# Reviewing a minibinder against a bacterial CYTH domain-containing protein

The binder covers a patch of a bacterial CYTH domain-containing protein where largely nonpolar strand residues meet a helix and several loops, with acidic side chains around the rim.

Target sequence: MQEIERKFLVNDLIHEALKAHQPLPICQGYIYDGADGKTVRVRTKGTKGYLTIKGKSTGISRTEFEYEIPYSEAVVLLEQFCEKTLIKDRYAIEFGGMTWDVDQFHGPLEGLIVAEIELEDEKQSFEHPEWLSKEVSDDERYYNVNLINGSLSH

Starting binder, 92 residues: LDRLFLRFQLILMPVVEEVLKKMEGTKKEIAREVFKEFFKELPGEFSLEEKRLLVKSARHNFKYFGINLDEFSDEELIKIVDEGRELWLKEQ

Predicted starting complex, target first:
């Protein structure tokens, strides 16, 4: 499966935009995140649990499998097999015919808000909401696996 | 506190869902029952700071299910946490 995303920081106008939307609570952690580029991730989304296995990216392709698992098992995996976790609320915001995924982080990353948009083509244009700020798509510090490992620690 | 907040998030989500399936009531009545059931899953006594985290988690989990608790101050919700704990203790 191919995934094309653009990731942005946001400005203070985001808070008004979030008022009209309901959060999807997400807790996630990595069982494996080795230097070989492979990951094994556990995640809860609302009342559901997921296990995701991603292979190393090789050019334009990356193997990915995602399985729904019992919520109770996801909880145990997060508590016992993940040394560090991310806690966030995800909002889906419609703008300009596109859906933006806006993640508001809590806990160790409190205060961080990032916005992502998935594209069908690398050159696809899209309207910029007024709450959009600096693009960080190529900044590895903002990848979830790196955020969980303290990439933004000052 | 980060591990505790994780536990609050993970426990509250199914607890809120289950309480909403079983009862109707005011936001306060529903929250009180949620906290009673919460203490069945994570028994204990929490400091004021820990209760603030529990309230923060509860606001997010309730909002996911369409229940906005913004009309309550943190102090009011902490009182409801304490009420829920007292109900749990009476059932022991």
């Amino acid at each position: 499966m191919q995934e094309i995303e653009r990731k942005f920081l946001v400005n203070d106008l985001i808070h008004e935009a979030l008022k009209a939307h309901q959060p999807l609570p997400i807790c996630q952690g990595y069982i494996y995140d080795g230097a070989d580029g492979k990951t094994v991730r556990v995640r809860t989304k609302g009342t559901k649990g997921y296990l995701t296995i991603k292979g190393k990216s090789t050019g334009i392709s990356r193997t990915e499998f995602e399985y729904e698992i019992p919520y109770s098992e996801a909880v145990v995996l997060l508590e016992q097999f993940c040394e560090k976790t991310l806690i966030k609320d995800r909002y889906a915001i419609e703008f300009g015919g596109m859906t933006w995924d806006v993640d508001q982080f809590h806990g160790p990353l409190e205060g961080l808000i990032v916005a992502e948009i998935e594209l069908e083509d690398e050159k696809q244009s899209f309207e910029h909401p007024e709450w959009l700020s600096k693009e960080v798509s190529d900044d590895e510090r903002y990848y979830n696996v790196n955020l969980i490992n303290g990439s933004l620690s000052h | 506190l980060d591990r505790l907040f994780l536990r609050f998030q993970l426990i509250l989500m199914p607890v809120v869902e289950e309480v909403l399936k079983k009862m109707e009531g005011t936001k306060k009545e529903i929250a009180r029952e949620v906290f009673k059931e919460f203490f069945k899953e994570l028994p204990g006594e929490f400091s004021l700071e820990e209760k603030r985290l529990l309230v923060k988690s509860a606001r997010h989990n309730f909002k996911y299910f369409g229940i906005n608790l913004d009309e309550f101050s943190d102090e009011e919700l902490i009182k409801i946490v304490d009420e829920g704990r007292e109900l749990w203790l009476k059932e022991q």

Binder helix 1 lies across target strand residues P25, C27, T44 and I87 and reaches Y71, V75 and E79 on the target's helix. Binder helix 3 covers target Q22 to P25 and the loop carrying H106 and E110.

All structures and binding changes here come from computation, not from experiment. Each mutant is built on and compared with the working design, the best one so far.

## 1. Q9→R

Binder Q9, in helix 1, only grazes target P25, C27, Y71 and I87. What is modeled here is Q9→R, and it appears to leave binding about the same. The arginine rests against P25 and I87, hydrogen-bonds to the target's K88 backbone and forms a salt bridge with D89. The cost of ordering and desolvating a long charged side chain may offset these gains. Q9 stays.

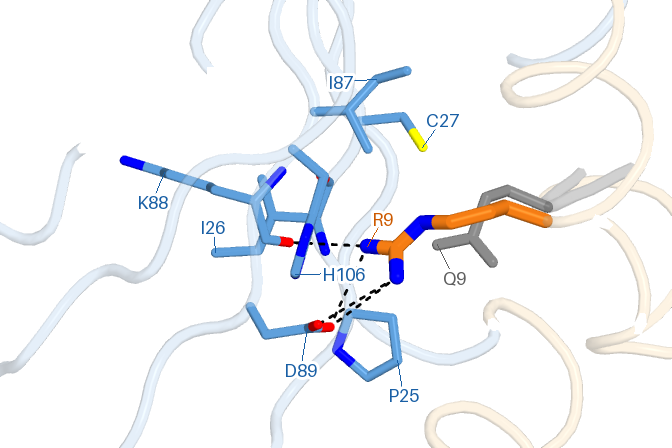
Q9→R, with the old side chain in gray, the new one in orange and target residues, including P25, I87, K88 and D89, in blue. Here and below, any dashes link polar atoms that lie close in one sampled model; the text follows the consensus of the predictions, so the two can differ.

## 2. M13→P

Binder M13, in helix 1, lies against target P25, G46, T47 and Y71. Following M13→P, the complex is predicted to be more stable. Proline only brushes those residues, but in binder helix 3, K63 gains hydrogen bonds to the target backbone at K19 and H21, and Y64 reaches target P23. Binder F65 loses its hold on T47. A compact residue that constrains the backbone may let helix 3 settle differently. This mutant becomes the working design.

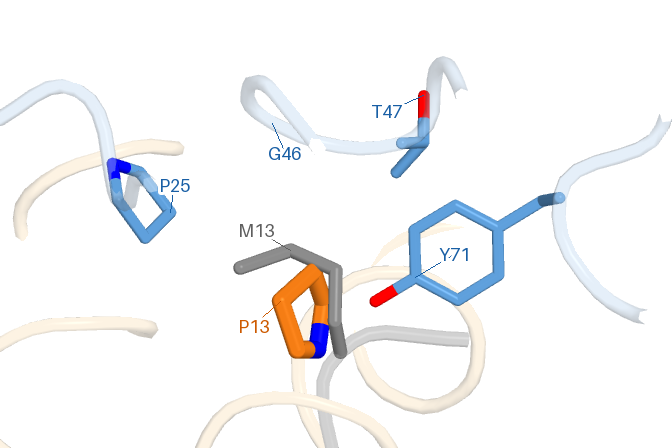
M13→P beside target P25, G46, T47 and Y71.

## 3. Y64→F

Binder Y64, in helix 3, covers target P23, L24, P25 and G46. In predicted binding, the Y64→F mutant is essentially unchanged. Phenylalanine keeps these contacts and adds a backbone hydrogen bond to target Q22, suggesting that the hydroxyl matters little on this nonpolar patch. The substitution is not kept.

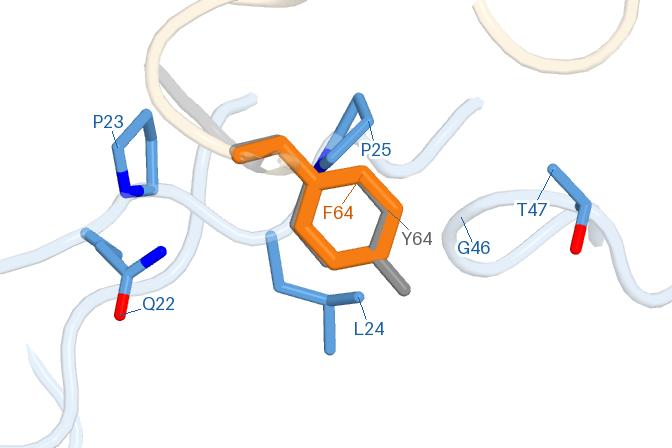
Y64→F beside target Q22, P23, L24, P25 and G46.

## 4. H60→S/Y64→F

In the working design, H60 of helix 3 touches and hydrogen-bonds to target D89, while Y64 covers target P23 to P25 and G46. Modeled together, H60→S/Y64→F appear to enhance binding. S60 makes only faint contact with P23 and D89, F64 keeps the ring's contacts, and binder K56 now leans on target H106.

Since Y64→F alone is neutral, the gain probably depends on serine, alone or in combination. A smaller residue may ease the fit of helix 3. Both substitutions join the working design.

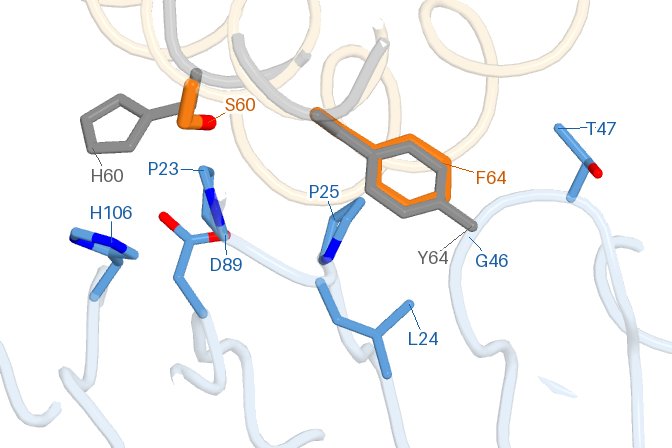
H60→S/Y64→F with target P23, L24, P25, D89 and H106.

## 5. P13→A/F65→R

Binder P13 lightly touches target G46, T47 and Y71, and binder F65, in helix 3, skims Q22 and T47. Following P13→A/F65→R, the modeled complex is less stable. Alanine's contacts resemble proline's, R65 hydrogen-bonds to T47, and helix 1 gains contacts with target C27, T47 and C82. These additions do not explain the decline, and neither substitution can be singled out. Both are dropped.

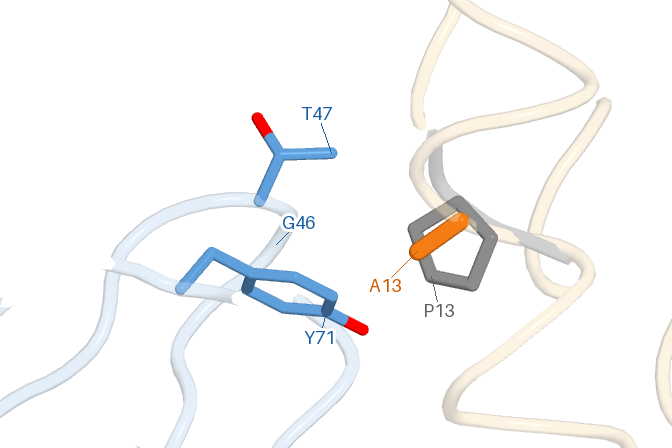
P13→A beside target G46, T47 and Y71.

## 6. D2→A/L6→Y

In binder helix 1, D2 rests on target G107 and P108, and L6 sits against target C27, T85 and I87. Predicted binding of the D2→A/L6→Y mutant is severely impaired. A2 hardly reaches the target, Y6 keeps leucine's partners, and binder K56 loses target H106. Tyrosine may be too bulky for its site, though this pair cannot separate that from the loss of aspartate. Neither is kept.

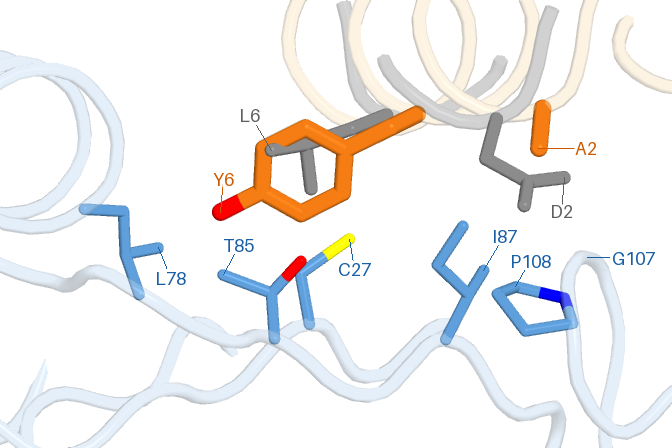
D2→A/L6→Y with target C27, T85, I87, G107 and P108.

## 7. P13→L

Binder P13 sits just within reach of target G46, T47 and Y71. The substitution modeled is P13→L, and it appears to impair binding. Leucine presses on target P25, G46 and T47, and binder R3 gains hydrogen bonds to the target backbone. However, binder K63 loses its bond to target L18, and F64 loses target P23. Like methionine, leucine may fill this spot at the expense of helix 3, through its bulk or its lack of proline's backbone constraint. P13 stays.

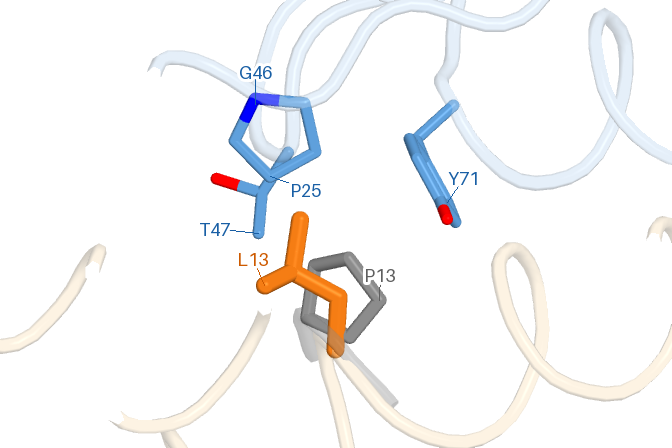
P13→L beside target P25, G46, T47 and Y71.

## 8. N61→F/F64→K

In binder helix 3, N61 grazes target P25, and F64 spans P23 to P25 and G46. Following N61→F/F64→K, the complex is predicted to be far less stable. F61 settles on P25, while K64 makes a backbone hydrogen bond to target Q22 but retains only P25 among the ring's partners. Losing the broad aromatic face is a plausible cause, although F61 may contribute. Both are dropped.

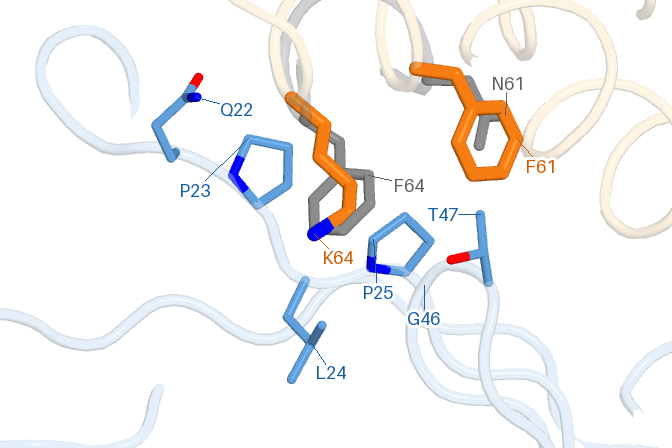
N61→F/F64→K with target Q22, P23, L24, P25 and G46.

## 9. F65→W

Binder F65 has only glancing contact with target Q22 and T47. In computed binding, the F65→W mutant is greatly impaired. It cannot be placed reliably on the target, so its contacts are unknown. The larger ring might crowd the interface or disturb the binder's own packing. F65 stays.

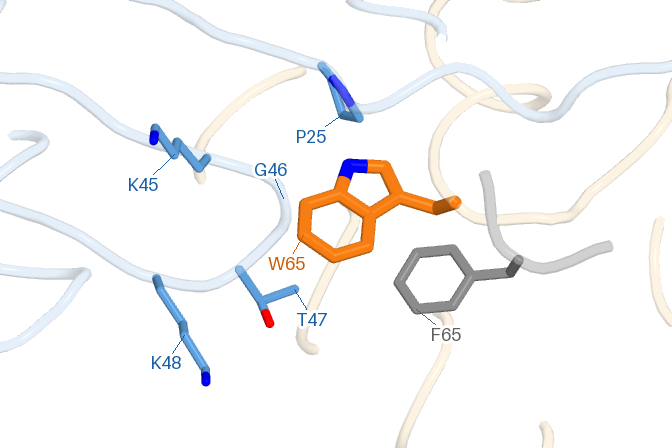
F65→W, laid onto the working design's pose, near target P25, K45, G46, T47 and K48.

## 10. E17→K

Binder E17, in helix 1, just reaches target T47. When E17→K is modeled, binding appears largely unaffected. Lysine lies more closely against T47, but that partner is uncharged and peripheral, which may explain why reversing the charge matters so little. E17 stays.

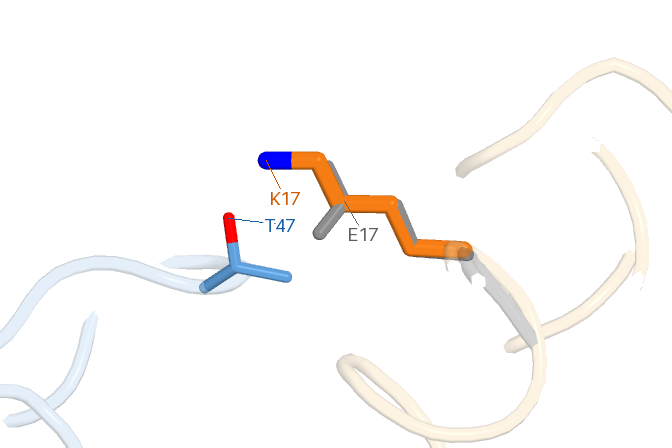
E17→K beside target T47.

## 11. D2→G

Binder D2 meets the target loop at G107 and P108. Following D2→G, the predicted complex is about equally stable. Glycine gives up the loop and only skims target I87, while binder L10 gains contact with target E79. The aspartate therefore seems dispensable, but the substitution is not carried forward.

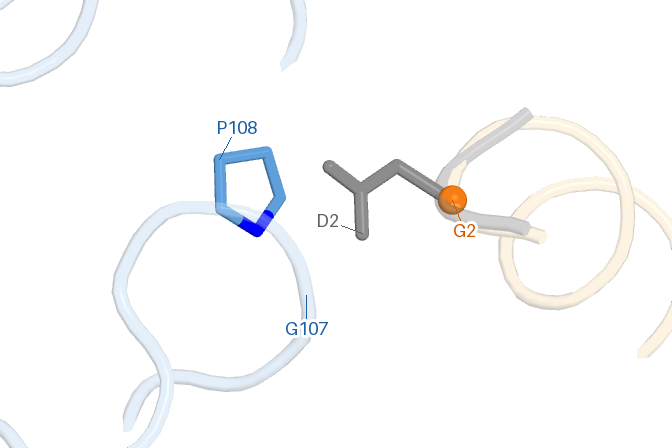
D2→G beside target G107 and P108.

## 12. F5→L

Binder F5, in helix 1, lies on target I87 and H106. As for binding, the F5→L mutant is predicted to be about the same. Leucine reaches the same partners, so a sizable hydrophobic side chain seems sufficient without an aromatic ring. F5 stays.

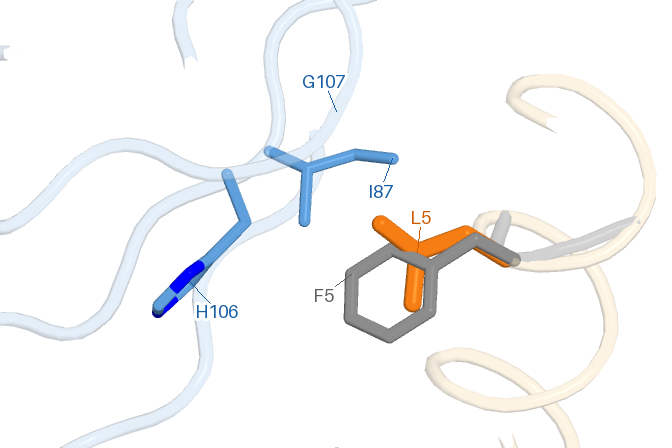
F5→L beside target I87, H106 and G107.

## 13. R7→K

Binder R7, in helix 1, forms a salt bridge with target E79. What is modeled here is R7→K, and it appears to make little difference to binding. Lysine preserves the bridge, which suggests that either positive side chain can serve this acidic edge. R7 stays.

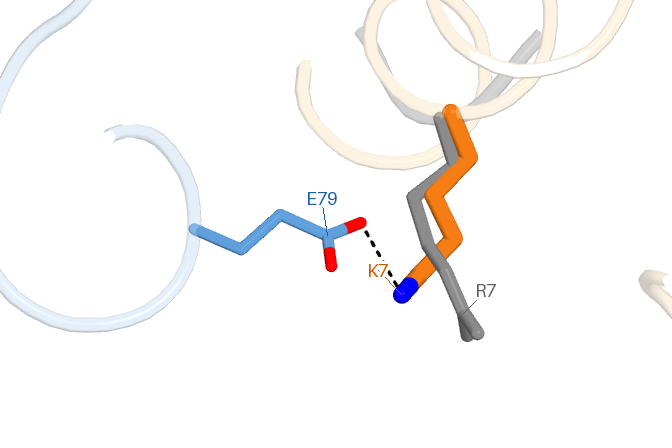
R7→K beside target E79.

## 14. L6→Y

Binder L6 nestles among target C27, T85 and I87. Following L6→Y alone, the computed complex is less stable. Tyrosine touches the same residues, but binder L10 loses target T44 and binder K56 loses target H106, as if the ring props the surfaces apart. This probably accounts for part of the larger decline in mutant 6. L6 stays.

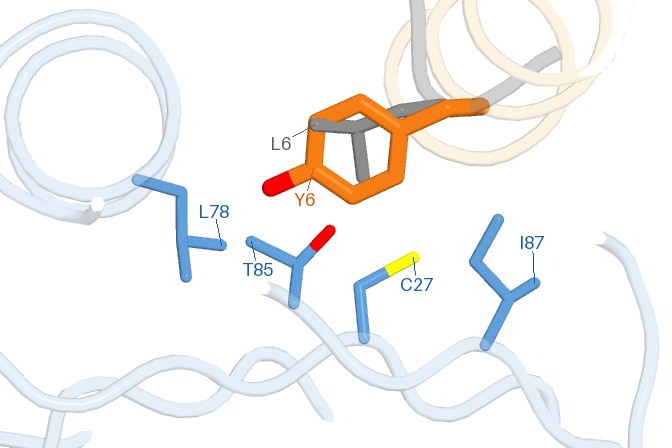
L6→Y beside target C27, L78, T85 and I87.

## 15. R7→K/F64→Y

Binder R7 pairs with target E79, and binder F64 covers target P23 to P25 and G46. Expected binding of the R7→K/F64→Y mutant is essentially unchanged. The salt bridge and ring contacts persist, presumably because each substitution conserves the relevant chemistry. Tolerance of tyrosine also supports a role for S60 in the gain of mutant 4. Neither substitution is kept.

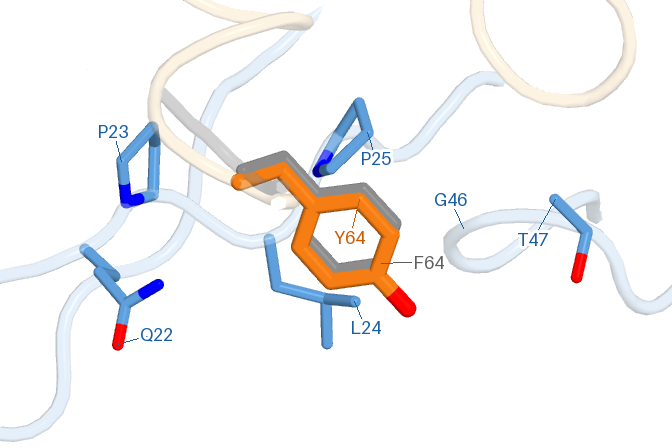
F64→Y beside target P23, L24, P25 and G46.

## 16. R7→Y/F64→R

Binder R7 offers a positive charge to target E79, and F64 offers a ring to target P23 to P25 and G46. Modeling R7→Y/F64→R suggests a large loss of binding. Y7 touches and hydrogen-bonds to E79 but cannot form a salt bridge. R64 loses L24 and G46, and binder K63 loses its backbone bond to target Q22, although binder P13 and P14 gain contacts. Loss of the charge pair, the ring or both could be responsible. Both substitutions are dropped.

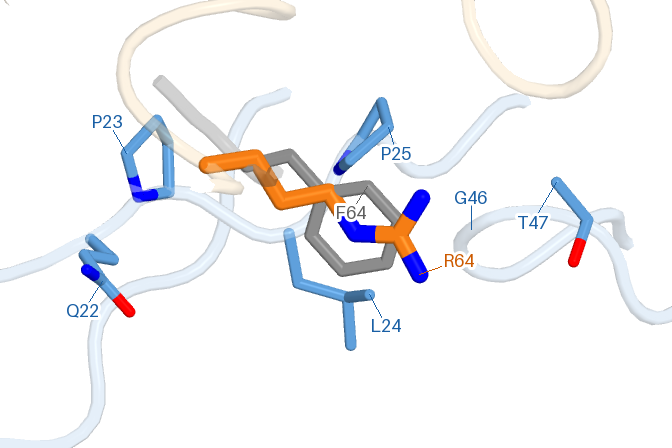
F64→R beside target Q22, P23, L24, P25 and G46.

## 17. L10→I

Binder L10, in helix 1, fits against target C27, T44 and V75 and makes a backbone hydrogen bond to Y71. Following L10→I, the complex is predicted to be less stable. Isoleucine keeps the other partners but trades T44 for target E79, and binder F64 gains a backbone bond to target Q22. Branching closer to the backbone probably keeps the side chain from filling the site as leucine does. L10 stays.

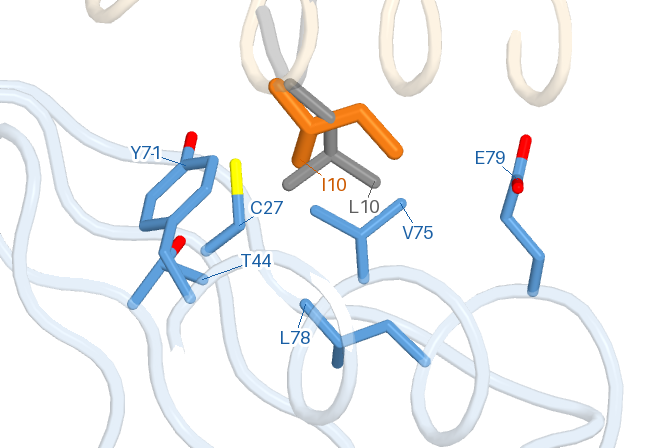
L10→I among target C27, T44, Y71, V75 and E79.

## 18. Q9→R

Binder Q9, now in a design carrying P13, S60 and F64, lightly touches target P25, C27, Y71, I87 and D89. In predicted binding, the Q9→R mutant is again about unchanged. Arginine makes the same contacts as in mutant 1, including the D89 salt bridge. Binder F5 replaces D2 against target G107, and binder K63 loses its bond to target L18, so gains and costs may cancel. Q9 stays.

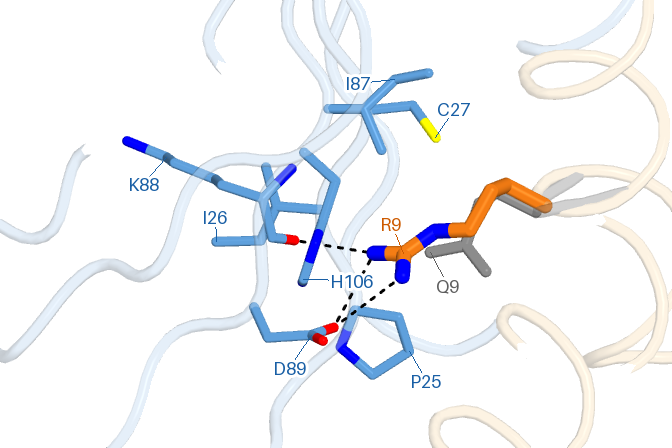
Q9→R beside target P25, I87, K88 and D89.

## The resulting design

The best design overall is mutant 4, which carries M13→P/H60→S/Y64→F. It is predicted to bind far better than the starting binder, and its interface is modeled with confidence.

Final sequence: LDRLFLRFQLILPPVVEEVLKKMEGTKKEIAREVFKEFFKELPGEFSLEEKRLLVKSARSNFKFFGINLDEFSDEELIKIVDEGRELWLKEQ

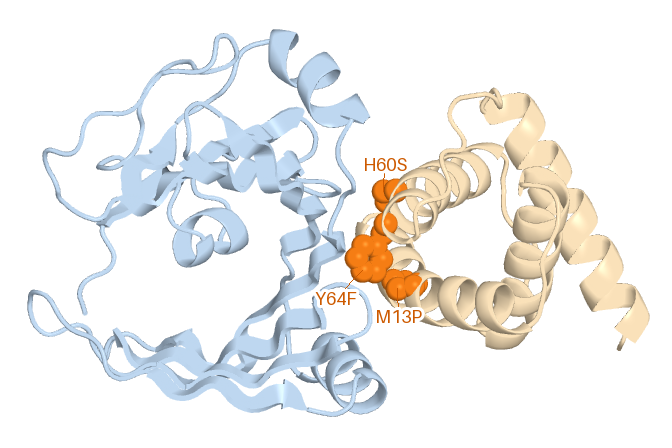
The whole final complex, with the target in pale blue, the binder in pale orange and the side chains from M13→P/H60→S/Y64→F as orange spheres.

## What this target wants from a binder

The predictions favor a hydrophobic face on helix 1, with leucines at binder positions 6 and 10 over target C27, T44, V75 and I87. Position 5 accepts phenylalanine or leucine, and position 7 accepts arginine or lysine opposite target E79. On helix 3, they favor phenylalanine or tyrosine at 64 over target P23 to P25 and G46. Binder K63 bonds to the target backbone between L18 and Q22, and K56 pairs with target E110, though neither lysine is tested by substitution.

Near these anchors, the predictions favor proline at binder position 13 and serine at 60, the latter seen with either ring at 64. Both touch the target less than the residues they replace and may let their neighbors sit better. Extra contacts from binder R9 or K17 bring no clear predicted gain, and glycine at 2 costs little.

The predictions argue against tyrosine at binder position 6, isoleucine at 10, methionine or leucine at 13, and especially tryptophan at 65. Lysine or arginine at 64 also looks unfavorable, although that evidence comes only from paired substitutions.